# Reading a minibinder interface on a PA14 domain-containing protein

The starting design is a 94-residue, three-helix minibinder that lies across strands and loops of its target, a bacterial PA14 domain-containing protein. All structures and binding effects here are computational predictions, with no experimental measurement behind them.

Target sequence: MNIRILGSAATAVALLASMPADAASISLSATVRDFSAAHPDFEDGISGLVPGLVSSTLNAEGNPDFIGAPGAGAISSAASFDQWYKDVPGTNTAYTINLTLNEIAPGSGIFSYANSAFFPIDGVATDTEGRPHNYHFTLELETSFTYQGGEVFNFTGDDDLWVYIDGQLCMDLGGVHGAVSGSCSLDSLGLTVGEDYAFKLFFAERHTTESNFRVDTTILLEDTSVPEPGMLGLLGLGLVGMGALRRRR

Starting binder: MSDDTDEEDSAEAQLSFYSGAAAYLKRRVEQHAAAVDAGDPQAEPMLRGVREVLDQVYEASQPYDPDGTLGERLDEIIDLADRRIAEAEELRRR

This is the structural model for those sequences.
């Protein structure tokens, strides 16, 4: 493409520099899996908040295990739960999204994402089964961070949320419930300052009416988002455009 | 019953979060103040940003802080930030 495209890119950079230039953001890649309302763990009633539904440590696949009695938390069985965070042909379809946490003020070190209408696969995933939104999905994400001491993680939302840090359960908000808040203080986990640890989040929206997803955290999570396909193609041609346009002009 | 317990757990979770955030913001004030001393021109704007967040945390945390202990801690951090901002302004004038 011609020099005019480079001018547009420079203008985009200048616009970014003129916005709240010192506010940072962290973008996290997440896997969202679409399920049918007919799946035994979806649209199967309201349980309220039920702690203790999942194992205190991650299994060998890096996922939580269901350890409740069948039906606890409106989760039919360990076998049905095992499908929540895996690609299961015929049962779910996986999609990748990015979630962007924004620093609430420059230099604060507090990052936030909030959506009181959290339906990330509306219009992308298949049939809503006659409902206004897709209410039947799980979401998982994984990243890392360097522990500095004093970090906290806060979630407010519905339905299920579990967070594991260094493979340890730190947030335990299982069940089909209205929006509730939970907090995890990383200092309670026996971590060593300066070391890197895994952060894994497991979420489910299982029942009609609301889906709320709000995170506030001081953890400096490593950005895991993927570049847009157009940017990758442009980088190949763009380097060509800057000094490697061999055809032309 | 179960709903009442969930509300109490949520309030405790909010207080826990705001208490941790206060401690973290204190470290950010100290970090940015040190960066001002080291001549980083971005440090004063960042220190002012943290100062504004301290007000937001103070206001948002009040429903969960009935004995005022967190509020007193936040006031001390706000005073620290205000002193460091005043020092940064003095350095800039020189």

Helix 1 supplies most of the interface. Its Ser10, Ala13, Gln14 and Phe17 face the target's strands, while Tyr24, Leu25, Arg28 and His32 meet the target loop spanning Gly107 to Ile110. Helix 2 rests against the same loop region, and helix 3 stays clear. Each variant is built on and compared with the incumbent, the best design so far.

## Q14N

What happens when Gln14 in helix 1 is shortened to asparagine?

The mutation is computed to be favorable. Gln14 packs against target Ser181 and hydrogen-bonds to it, whereas Asn14 hydrogen-bonds to both Ser181 and target Asn154. The shorter side chain probably holds its amide at a better distance for bridging these strands, with less flexibility to lose. This variant becomes the incumbent.

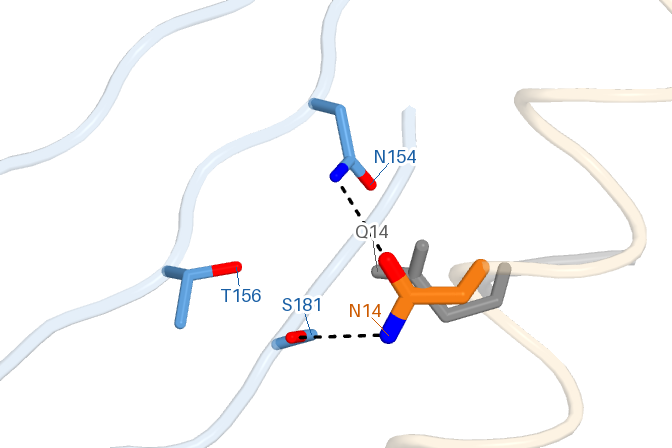
Q14N beside target Asn154, Thr156 and Ser181, with the old side chain gray, the new one orange and target residues blue. Throughout, dashed lines are the polar contacts of just the one model drawn; the text goes by what most predictions agree on, which may be fewer bonds.

## S10R

How does arginine fare in place of Ser10, a turn earlier in helix 1?

It is computed to be strongly unfavorable. Ser10 hydrogen-bonds to the backbone of target Ser181. Arg10 still touches that residue but loses the bond, and binder Asn14 also loses its link to target Asn154. A long side chain seems ill suited to so close an approach between helix and strand. Ser10 stays.

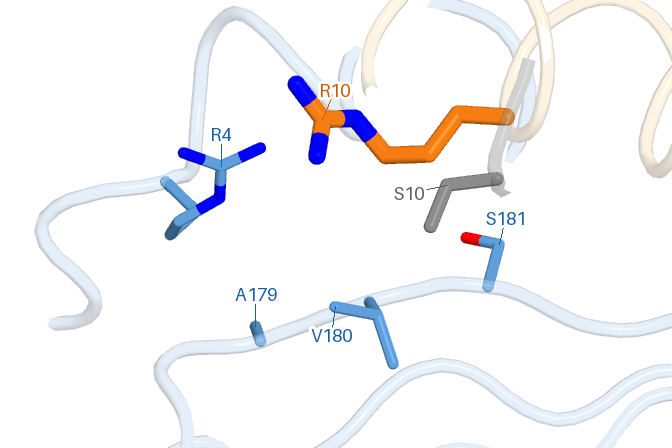
S10R with target Arg4, Ala179, Val180 and Ser181.

## D6L+A13S

What follows from placing leucine at position 6 and serine at position 13 of helix 1?

Together they are computed to be highly unfavorable. Asp6 contacts target Leu49 and Val180, but Leu6 keeps only Leu49. Ser13 lies against target Ser181 and Gly182 as alanine does, yet the binder shifts and its Asn14 no longer bonds to target Asn154. The added hydroxyl may crowd a snug site, though neither mutation is tested alone. Both are dropped.

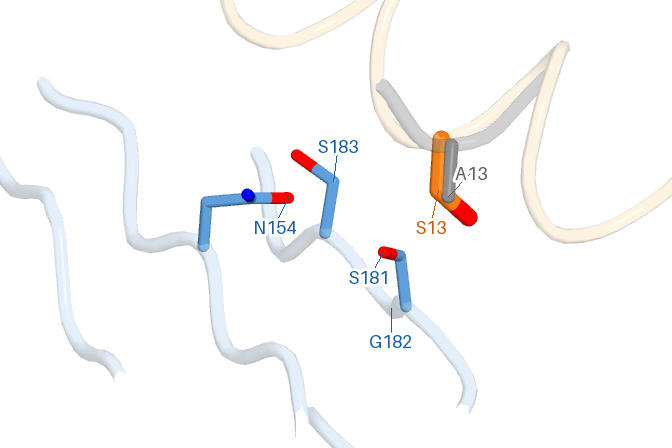
A13S with target Asn154, Ser181, Gly182 and Ser183.

## F17T

How does the design respond to threonine at position 17, midway along helix 1?

This change is computed to be very unfavorable. Phe17 covers target Val152, Phe153, Asn154 and Asp216, while Thr17 merely grazes target Ala9 in a displaced binder. Binder Leu15 and Ser16 find new contacts, but Ser10 and Ala13 let go of target Ser181. The broad ring likely seats the helix in a way that a small, branched side chain cannot, and the incumbent keeps it.

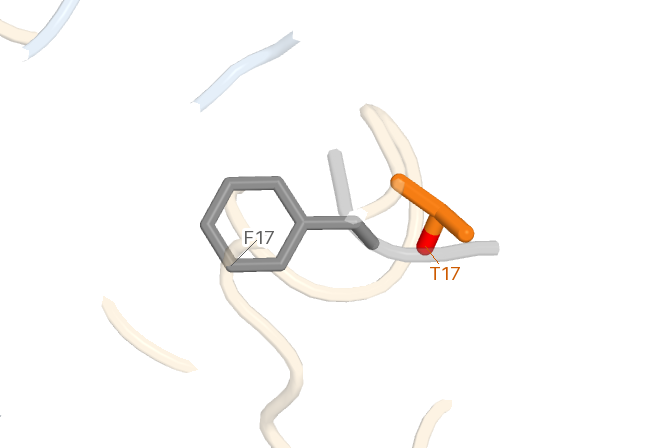
F17T with the old binder laid onto the new pose and no target residue near enough to draw.

## S10E

What does glutamate do at binder position 10?

The variant is computed to be strongly unfavorable. Its placement on the target is too uncertain for new contacts to be read. Since oppositely charged arginine also fares badly, size and loss of serine's bond to the target Ser181 backbone are likelier causes than charge. The incumbent stands.

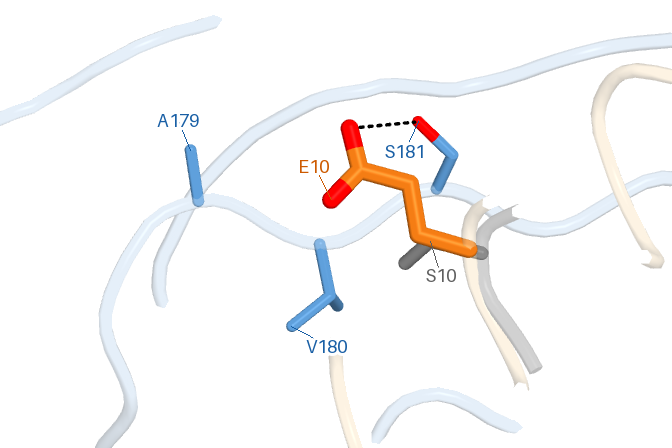
S10E with target Ala179, Val180 and Ser181.

## R28A+M46F

What comes of trimming Arg28 in helix 1 while making position 46 in helix 2 aromatic?

The pair is computed to be unfavorable. Arg28 hydrogen-bonds to the backbone of target Gly107, whereas Ala28 makes no lasting contact. Phe46 keeps methionine's contact with Gly107 and adds target Ala21 and Pro106. The wider packing may fail to repay the lost bond, but the two effects cannot be separated. Neither mutation is kept.

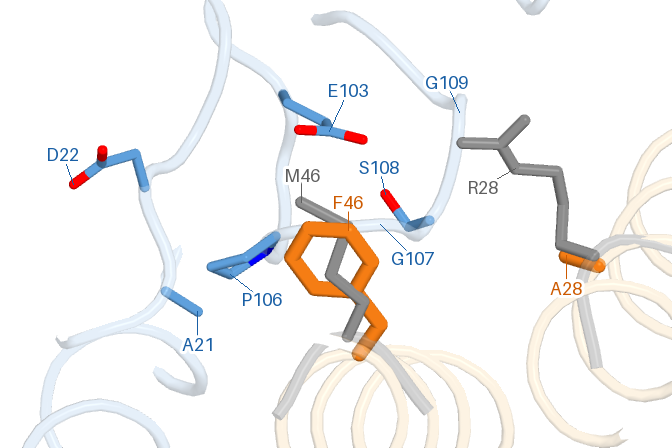
R28A+M46F with target residues including Ala21, Pro106, Gly107 and Ser108.

## Y24H

How does histidine compare with tyrosine at position 24 of helix 1?

Histidine is computed to be strongly favorable. It preserves tyrosine's packing against target Gly109 and Thr218, adds Ile110, and hydrogen-bonds to the backbone of target Ser108. Binder Val53 meanwhile loses touch with Ser108. A compact ring bearing its own polar nitrogens plausibly suits a loop with exposed backbone. Y24H joins Q14N in the incumbent.

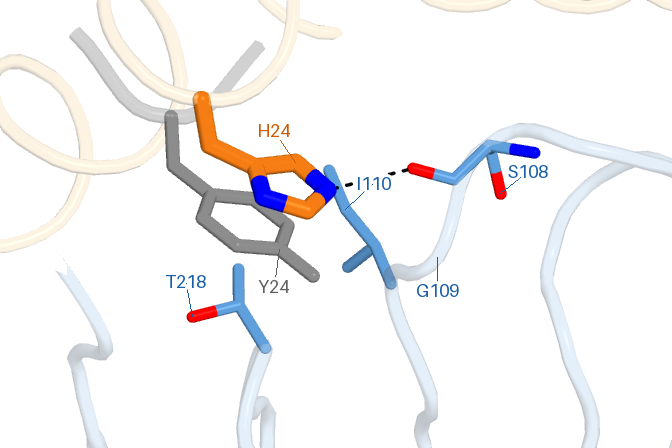
Y24H with target Ser108, Gly109, Ile110 and Thr218.

## L25Y

What if the next binder residue, Leu25, becomes tyrosine?

The result is computed to be highly unfavorable. Leu25 rests on target Ile110, a natural pairing of aliphatic side chains. With Tyr25, no reliable bound arrangement emerges, so crowding by the larger ring is only a possible explanation. Leucine remains.

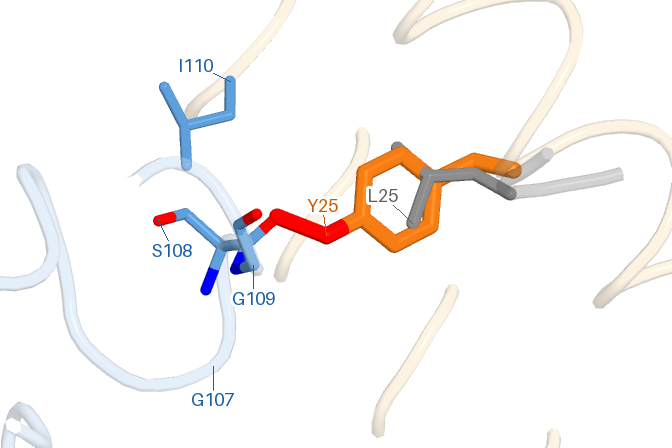
L25Y with target Gly107, Ser108, Gly109 and Ile110.

## R92E

What is the effect of reversing the charge at position 92 in helix 3?

It is computed to be essentially neutral. Neither arginine nor glutamate engages the target from here. A hydrogen bond appears between binder Arg28 and the target Gly107 backbone, with no evident connection to the mutation. R92E is not carried forward.

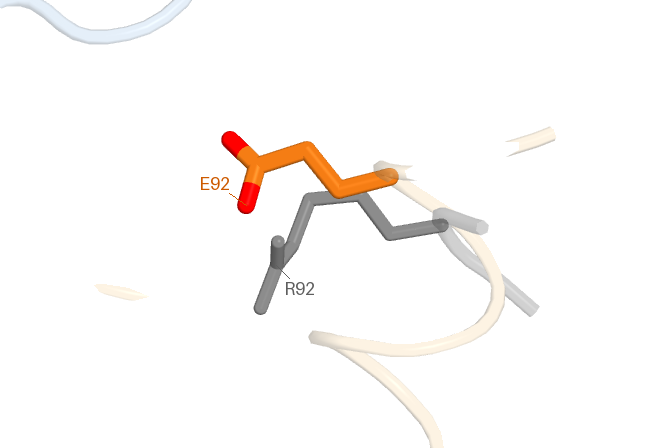
R92E, with no target residue close enough to draw.

## Q56M

How does methionine fare in place of Gln56 in helix 2?

Predicted binding is about the same. Neither side chain holds a stable contact with the target, so the more hydrophobic one presumably has nothing to bury against. Binder Val53 regains its contact with target Ser108 without apparent benefit, and the incumbent is retained.

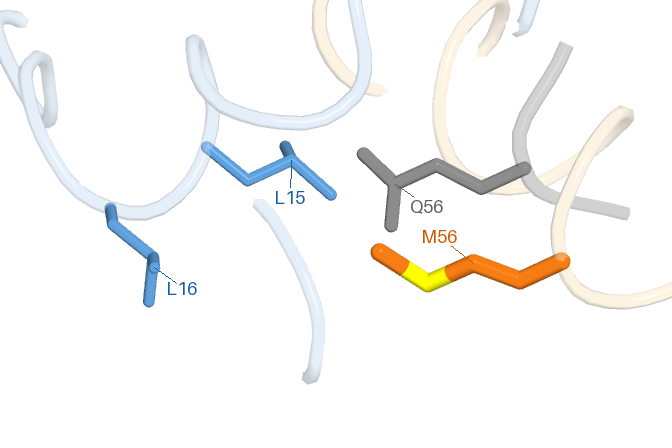
Q56M with target Leu15 and Leu16.

## H24F+E90R

What happens with phenylalanine at position 24 of helix 1 and arginine at position 90 of helix 3?

This combination is computed to be unfavorable. Phe24 still lies against target Gly109 and Thr218 but lacks histidine's Ile110 contact and its bond to the Ser108 backbone. Gains at binder Phe17, Arg28 and Val53 do not compensate. Position 90 has no persistent contact in either form, making H24F the likelier cause, though it is not isolated. That reading fits tyrosine, which lacks the same bond. Both mutations are set aside.

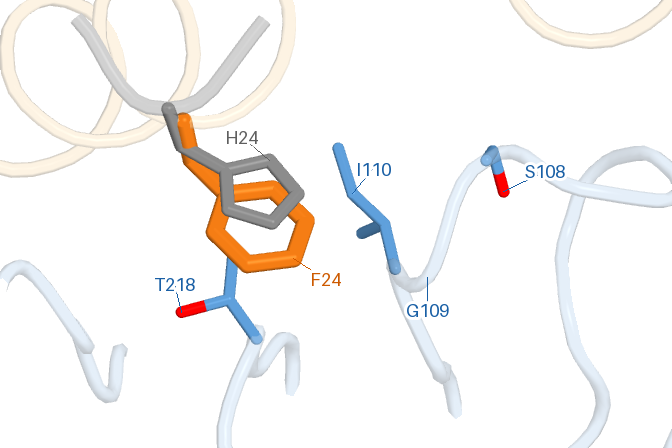
H24F with target Ser108, Gly109, Ile110 and Thr218.

## D3N+D6E

How do two conservative mutations near the start of helix 1 affect the design?

Their joint effect is computed to be roughly neutral. Position 3 stays free of the target. Glu6 keeps aspartate's contacts with target Leu49 and Val180 and adds a hydrogen bond to the Leu49 backbone. That bond brings no clear gain, perhaps because ordering a longer side chain offsets it. The incumbent is unchanged.

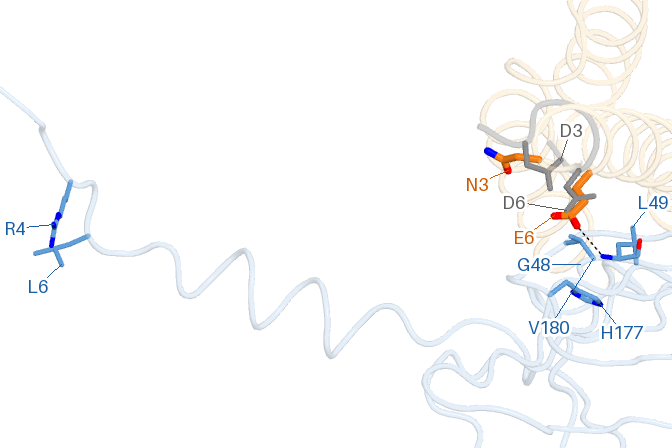
D3N+D6E with target residues including Gly48, Leu49, His177 and Val180.

## D9I+V53A

What results from isoleucine at position 9 of helix 1 together with alanine at position 53 of helix 2?

The variant is computed to be favorable. Asp9 brushes target Leu49 and Ser181, and Ile9 extends this faint contact to Val180. Ala53 touches target Ile104, as valine does. Elsewhere, binder Phe17 gains target Phe153 and Thr217, and binder Leu25 gains Ser108, while binder His32 stops packing against Gly107. Less charge near a hydrophobic patch, or less bulk beside the loop, may let the binder settle, but neither mutation can take sole credit. Both enter the incumbent.

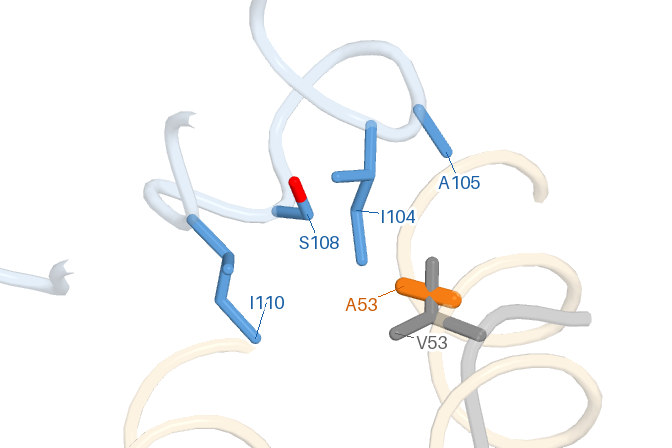
V53A with target Ile104, Ala105, Ser108 and Ile110.

## Q56A

What happens when Gln56 in helix 2 is cut back to alanine?

The change is computed to make little difference. In this incumbent, Gln56 packs against target Ile104 and hydrogen-bonds to its backbone, whereas Ala56 only skims it. Binder Met46 also loses contact with target Ala21. These losses do not explain the level outcome, unless such contacts contribute little. Gln56 is kept.

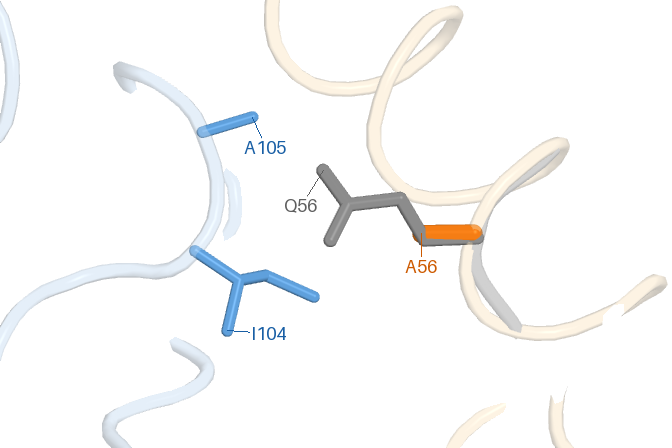
Q56A with target Ile104 and Ala105.

## The best design: D9I+Q14N+Y24H+V53A

The top-ranked variant is predicted to bind far better than the starting design, and its interface is modelled with confidence.

Final binder: MSDDTDEEISAEANLSFYSGAAAHLKRRVEQHAAAVDAGDPQAEPMLRGVREALDQVYEASQPYDPDGTLGERLDEIIDLADRRIAEAEELRRR

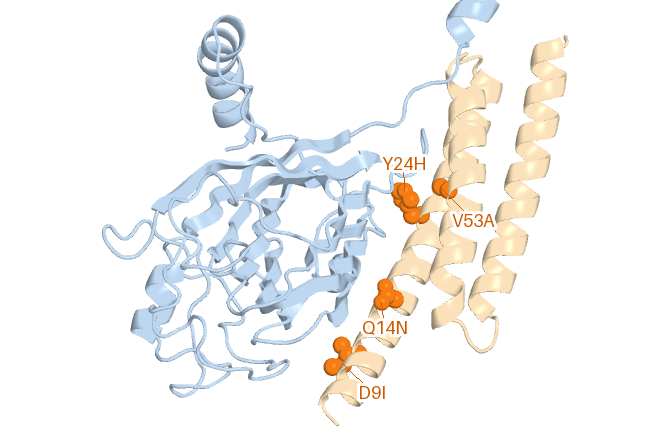
The whole final complex, with the target pale blue, the binder pale orange and the side chains changed by D9I+Q14N+Y24H+V53A as orange spheres.

## What this target wants from a binder

Along the target's strands, the predictions favor short side chains beside a broad aromatic one. Binder Ser10 bonds to the Ser181 backbone, Ala13 fits against Ser181 and Gly182, and Asn14 bridges Asn154 and Ser181. Binder Phe17 covers the surface around target Val152 and Asp216.

At the target loop from Gly107 to Ile110, they favor backbone hydrogen bonding and moderate bulk: histidine at binder position 24, leucine at 25 and, less certainly, arginine at 28. Binder Ile9 and Ala53 are favored as a pair, while the mutations tried at positions 56 and 92, and D3N+D6E, matter little.

The predictions argue against long charged residues at position 10, replacing the Phe17 ring with a small side chain, tyrosine at 25, and rings at 24 that miss the loop backbone. They also disfavor the pairs D6L+A13S and R28A+M46F.